The target is sulredoxin, from Archaea.

Target sequence: MVWKRTISAKALEKAKSAAVKVDDKVIFIANVNGNLYAMDAVCSHARCILGKLDEEKLTVRCYCHLALFDLRTGQMLEPPYVAPDAPKEKLGLKTYQIRDNNGWIEVDV

Starting minibinder sequence: DEEEELEILLELLNIIYVNIQLVAKENGLKMAYRVLRIEFMDIFEAFSGDMSEEEKRRLKRILKRVFREIAKEIEENQ

All structures and outcomes here are computed by a structural model, so they are plausible predictions that no measurement has verified.

## Variant 1: L12->F and N19->T

Both edits fall in the binder's first helix. L12 rests against target A11 and A15, while N19 lies against target A19 and hydrogen-bonds to its backbone. Versus the starting design, this variant is predicted to be the weaker binder.

F12 keeps target A15 but trades A11 for A18. T19 loses the hydrogen bond and only grazes the target, although binder V18 picks up target K21. The ring may fit the alanine patch poorly, or threonine may be too short to reach the backbone; the pair cannot tell us which. The starting design remains the current lead.

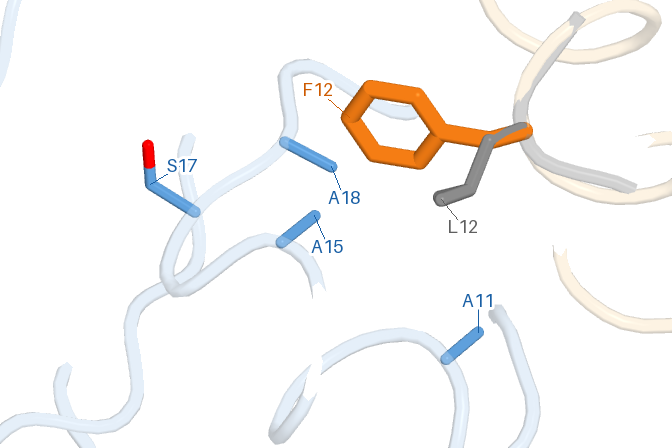
L12->F with target A11, A15, S17 and A18, showing the old side chain in gray, the new one in orange and target residues in blue. Throughout, dashed lines are the polar contacts of just the one model drawn; the text goes by what most predictions agree on, which may be fewer bonds.

## Variant 2: Q21->H

Binder Q21, in the first helix, has no lasting contact with the target. Predicted affinity after Q21->H is about unchanged.

Histidine does not engage the target either. Elsewhere, binder E11 gains target A11, while binder I15 and E39 slip away from target V20 and Y63. Position 21 probably tolerates the swap because it lies outside the interface. The edit is not kept.

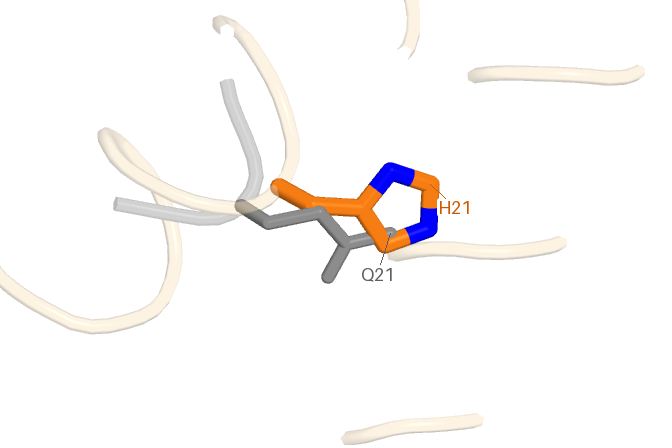
Q21->H, with no target residue near enough to draw.

## Variant 3: I15->V and E39->Q

Binder I15, in the first helix, touches target I7 and V20. E39, in the second helix, leans on target Y63. Carrying I15->V and E39->Q, the modelled complex appears more stable than that of the current lead.

V15 keeps only target V20, Q39 just brushes Y63, and binder V18 now meets target K21. The smaller valine may let the helix settle closer, or a neutral amide may suit the tyrosine better than a carboxylate does. Neither edit can take the credit alone. Both are carried forward in the new current lead.

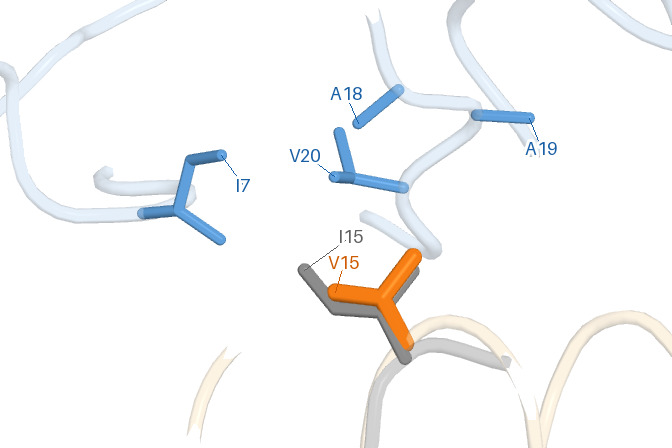
I15->V with target I7, A18, A19 and V20.

## Variant 4: L22->E

Binder L22, in the first helix, sits against target I49. For L22->E, the predicted result is a loss of binding relative to the current lead.

E22 leaves I49 and makes only glancing contact with target R47. The likely cost is exchanging a hydrophobic contact for a charge that prefers water and finds no firm partner. A nearby arginine does not guarantee a salt bridge. Leucine stays.

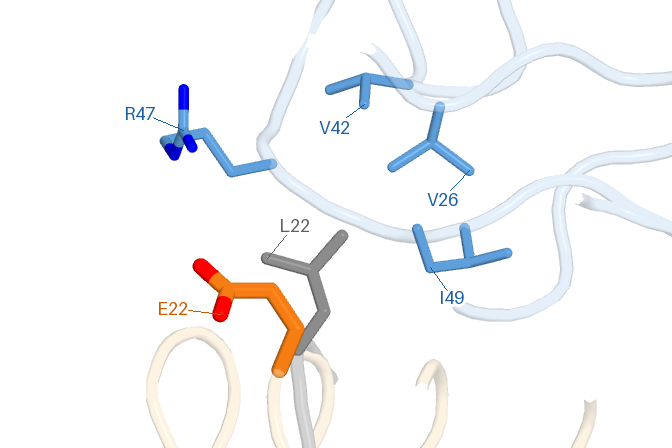
L22->E with target V26, V42, R47 and I49.

## Variant 5: V35->A

Binder V35, in the second helix, lies against the ring of target Y63. In this binder, V35->A is predicted to reduce binding.

A35 still touches Y63, but a lone methyl group presumably covers less of the ring than a branched side chain. A contact can survive while contributing less. Valine is retained.

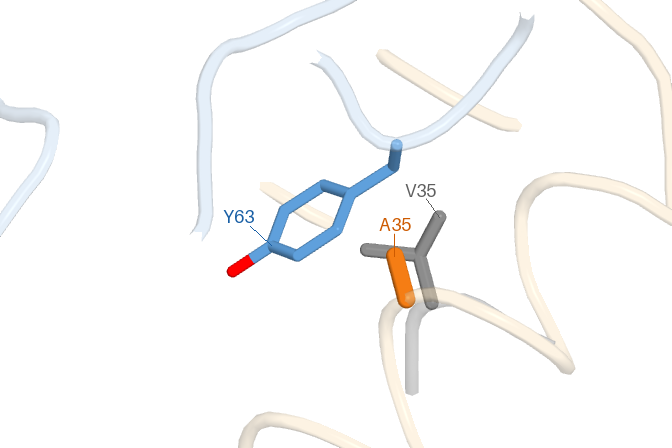
V35->A with target Y63.

## Variant 6: E26->R

Binder E26, late in the first helix, lies alongside target R47 and forms a salt bridge with it. Carrying E26->R, the binder is expected to bind much like the current lead.

R26 puts a positive charge close to R47, so the contacts alone would suggest a penalty. Perhaps the pair is exposed enough for water to screen both attraction and repulsion. The current lead keeps E26.

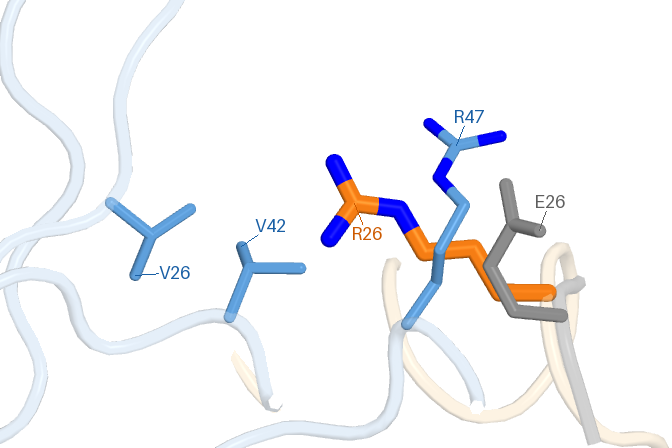
E26->R with target V26, V42 and R47.

## Variant 7: E4->Y and D42->W

Binder E4, near the start of the first helix, touches target K10 and forms a salt bridge with it. D42, in the second helix, pairs with target K52. Versus the current lead, this variant is predicted to be the weaker binder.

Y4 still lies against K10, while W42 touches target A15 and hydrogen-bonds to its backbone. Both salt bridges are gone. The new contacts apparently do not compensate for the lost charges or added bulk, though we cannot tell which site is responsible. Neither edit is kept.

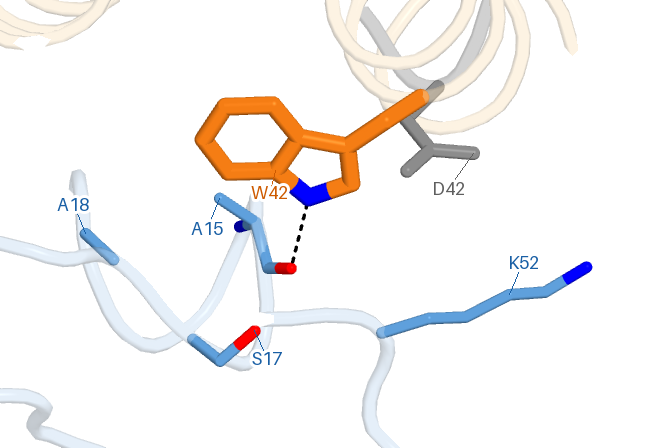
D42->W with target A15, S17, A18 and K52.

## Variant 8: E4->P and V15->I

Binder E4 pairs with target K10, and V15 touches target V20; the second edit restores the starting residue. Computed affinity after E4->P and V15->I is reduced.

P4 has no stable target contact. I15 reaches target I7 again as well as V20, but binder N27 loses target C48. Proline may disturb the start of the helix, or isoleucine may undo part of the gain in variant 3. These explanations remain entangled, and the current lead stands.

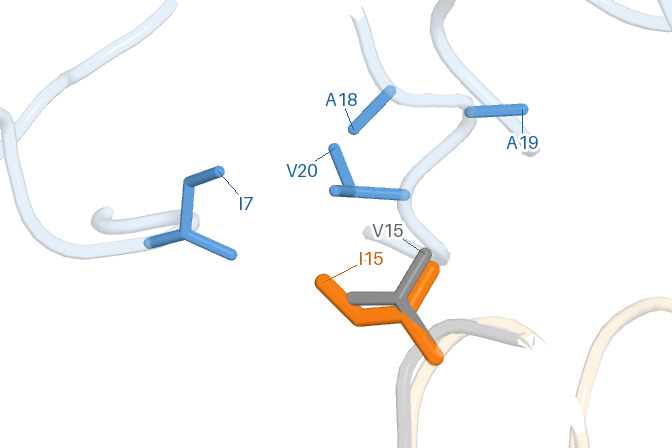
V15->I with target I7, A18, A19 and V20.

## Variant 9: I8->L and L22->E

Binder I8, in the first helix, nestles among target K10, A11 and K14, while L22 touches target I49. With I8->L and L22->E, the predicted complex appears less stable than that of the current lead.

L8 loses K14, and E22 finds no lasting partner. Binder E4 and N27 also loosen from target K10 and C64, respectively. Since L22->E was unfavorable alone, it could explain this result, leaving the effect of I8->L uncertain. Both edits are dropped.

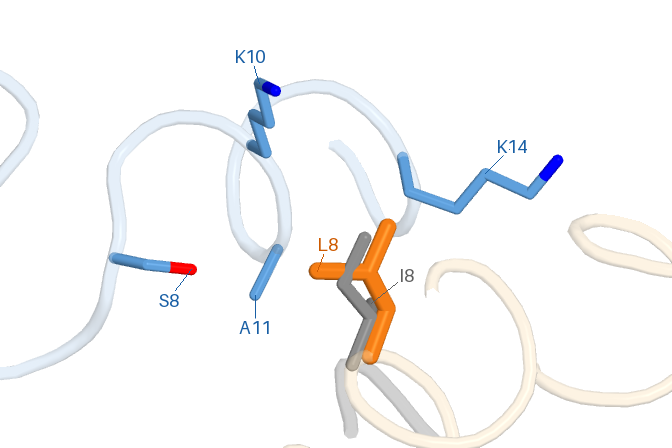
I8->L with target S8, K10, A11 and K14.

## Variant 10: E11->R

Binder E11, in the first helix, touches target I7 and hydrogen-bonds to the side chain and backbone of target S8. For E11->R, the model predicts a loss of binding relative to the current lead.

R11 holds no steady contact, and neighboring binder L12 loses target A11. A longer, positive side chain may be a poor match for a stretch of target that carries K10 and K14. Glutamate stays.

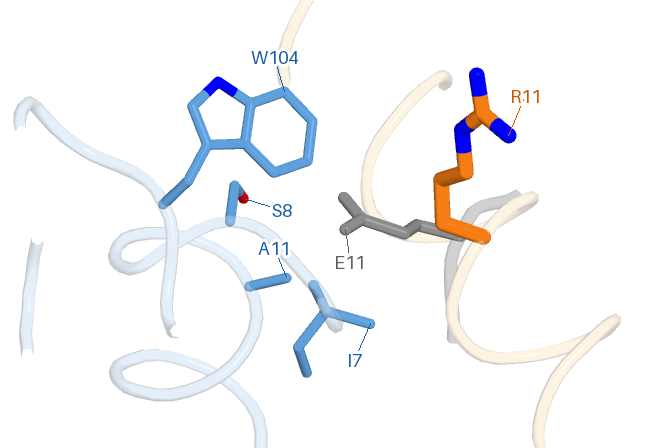
E11->R with target I7, S8, A11 and W104.

## Variant 11: V18->T

Binder V18, in the first helix, touches target K21. In this binder, V18->T makes little difference to predicted binding.

T18 keeps the contact. Threonine has nearly the shape of valine, with a hydroxyl replacing a methyl, so shape may matter more than polarity beside this lysine. The edit is not adopted.

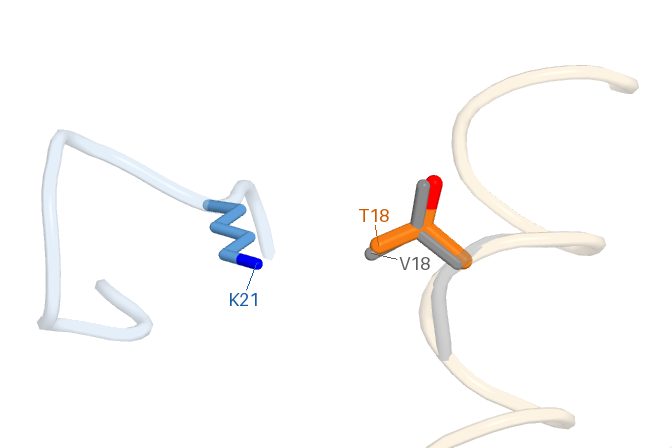
V18->T with target K21.

## Variant 12: M41->R

Binder M41, in the second helix, makes no sustained contact with the target. Carrying M41->R, the binder is predicted to bind better than the current lead.

R41 makes none either, so the contacts do not explain the gain. Arginine might suit solvent better or help steady the binder's fold, but that is conjecture. M41->R joins I15->V and E39->Q in the new current lead.

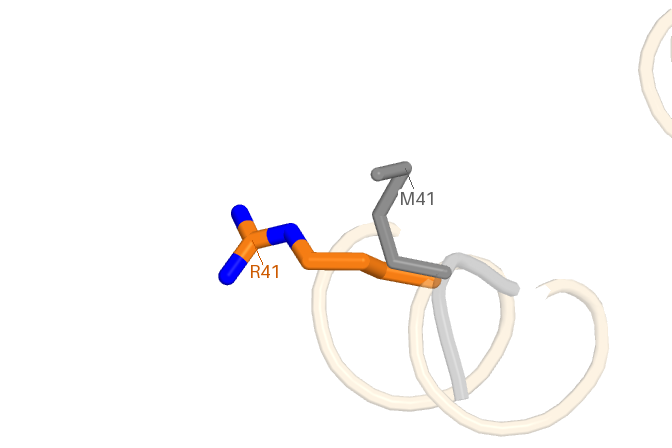
M41->R, with no target residue within drawing range.

## Variant 13: E11->D

In the current lead, binder E11 touches target I7, S8 and A11 and hydrogen-bonds to S8. The E11->D variant is expected to be about as good a binder.

The shorter D11 has no steady target contact, so the bonds to S8 seem dispensable. Read beside variant 10, this suggests that negative charge or modest size matters more here than those particular bonds. E11 is retained.

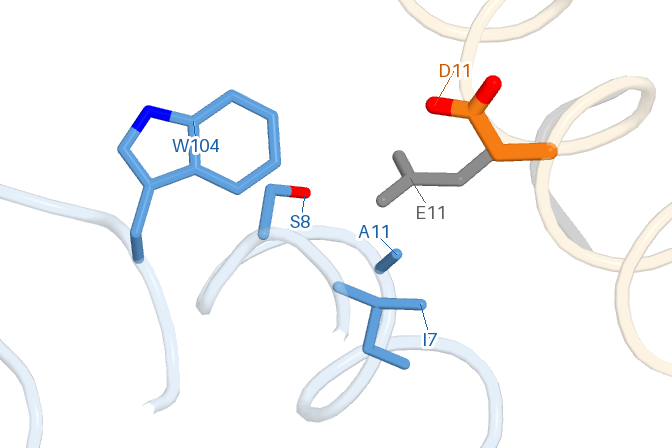
E11->D with target I7, S8, A11 and W104.

## Variant 14: L12->G

Binder L12 covers target A11 and A15. Predicted affinity after L12->G is sharply reduced.

G12 loses both alanines. Their small side chains offer a shallow nonpolar surface that leucine can cover and glycine cannot. Glycine also makes a helix more flexible, which may add to the cost. The current lead keeps leucine.

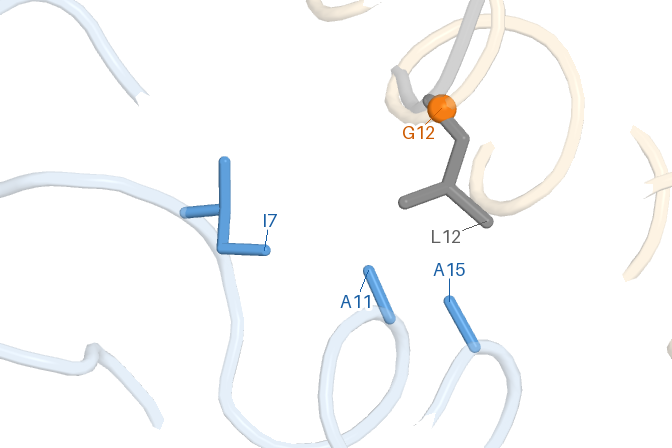
L12->G with target I7, A11 and A15.

## Variant 15: E11->W

This edit puts a large aromatic residue where binder E11 meets target I7, S8 and A11. Carrying E11->W, the modelled complex appears far less stable than that of the current lead.

W11 finds no stable contact, and the changes spread. Binder L12 and V18 lose target A11 and K21, and binder N27 loses its hydrogen bond to the target R47 backbone. Binder V23 gains target C48, and the binder A46 backbone bonds to target K14. Because aspartate lost its local contacts without penalty, the likelier problem is bulk shifting the whole binder, perhaps compounded by the missing charge. The edit is discarded.

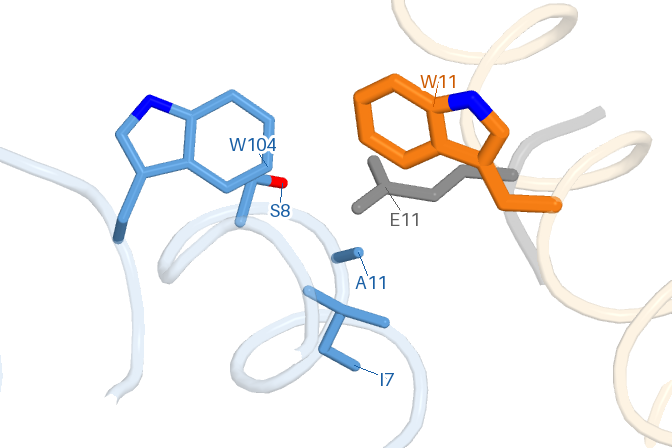
E11->W with target I7, S8, A11 and W104.

## Variant 16: E4->Q

Binder E4 both touches target K10 and pairs with its charge. For E4->Q, the computed result is rough parity with the current lead.

Q4 keeps the contact without the salt bridge, which therefore seems to add little. The losses in variants 7 and 8 probably arose from the particular replacements or their companion edits, rather than from neutralizing position 4. The current lead is unchanged.

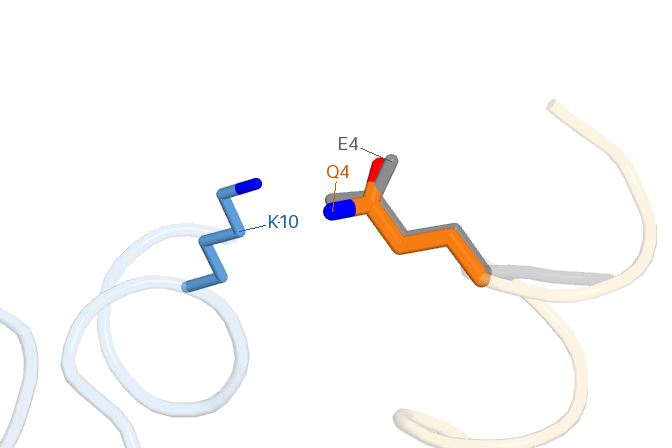
E4->Q with target K10.

## Variant 17: I8->N and Q39->N

Binder I8 contacts target K10, A11 and K14, and Q39 now rests against target Y63. Together, I8->N and Q39->N are predicted to reduce binding greatly.

N8 loses K14, and N39 only skims Y63. Binder E11 also loses target A11, although binder N19 and L22 regain target A19 and I49. Asparagine is polar and a poor helix former, so it plausibly serves badly among the nonpolar stems of the lysines. The shortening at position 39 may contribute too. Neither edit is carried forward.

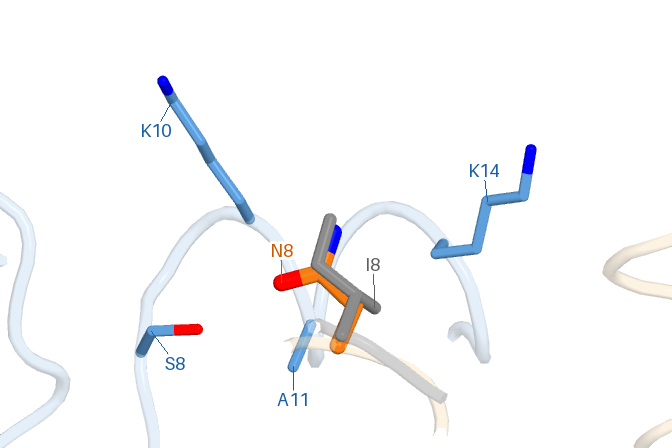
I8->N with target S8, K10, A11 and K14.

## Variant 18: V35->G

This edit removes the side chain that binder V35 sets against target Y63. Carrying V35->G, the binder is expected to bind far worse than the current lead.

G35 loses Y63 and merely grazes target I49. The first helix also rearranges: binder V23 and E26 pull back from target I49 and R47, while binder L22 meets target K21 and V26. From valine through alanine to glycine, the predicted penalty grows as the side chain shrinks. This suggests that covering Y63 matters, with helix flexibility a possible extra cost. V35 stays.

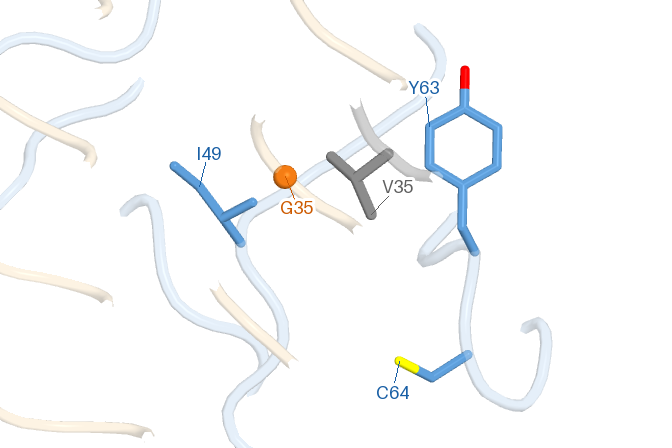
V35->G with target I49, Y63 and C64.

## Variant 19: I8->V and E11->L

Binder I8 touches target K10, A11 and K14, while E11 touches target I7, S8 and A11 and hydrogen-bonds to S8. Versus the current lead, this variant is predicted to be the weaker binder.

V8 loses K10, and L11 keeps only I7. Reduced coverage at position 8 or loss of the acid at position 11 could each account for the result. Both edits are left behind.

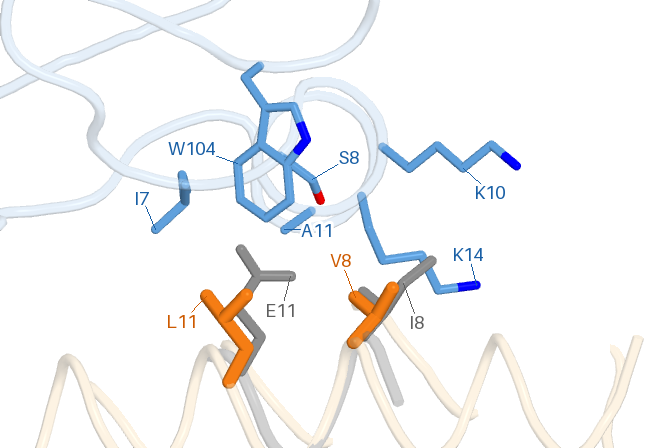
I8->V and E11->L with target I7, S8, K10, A11, K14 and W104.

## The resulting design

The best design overall is variant 12, which carries I15->V, E39->Q and M41->R. It is predicted to bind far better than the starting design, and its interface is modelled with confidence.

Final sequence: DEEEELEILLELLNVIYVNIQLVAKENGLKMAYRVLRIQFRDIFEAFSGDMSEEEKRRLKRILKRVFREIAKEIEENQ

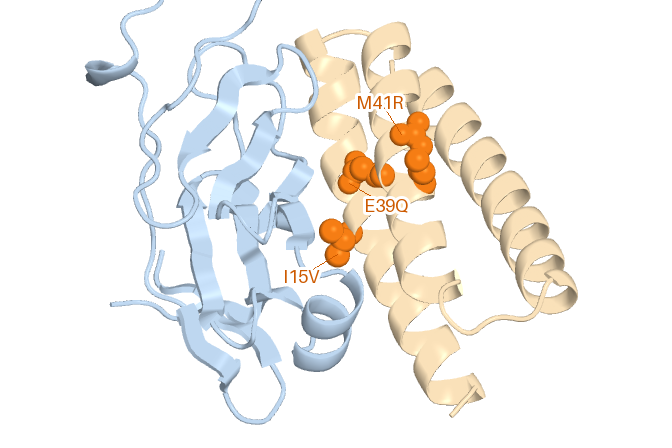
The whole final complex, with the target in pale blue, the binder in pale orange and side chains that differ from the start as orange spheres.

## What this target wants from a binder

The predictions favor medium-sized hydrophobic side chains at binder L12, over target A11 and A15, and at binder V35, against target Y63. Leucine is preferred to glutamate at binder position 22, near target I49, although that contact comes and goes. Isoleucine looks safest at binder position 8, among target K10, A11 and K14, but every replacement there came with another edit. Binder V15 and Q39 are favored as a pair, and R41 is predicted to help for reasons the contacts do not reveal.

Among polar positions, the predictions favor an acid at binder position 11, near target S8. The final model also has binder N19 and N27 bonding to the backbones of target A19 and R47, and binder D42 pairing with target K52, though none was tested alone. The salt bridges from binder E4 and E26 appear dispensable, and binder positions 18 and 21 tolerate threonine and histidine, respectively.

The clearest things to avoid, by these predictions, are glycine at binder position 12, shrinking position 35, an acid at position 22, and arginine or especially tryptophan at position 11.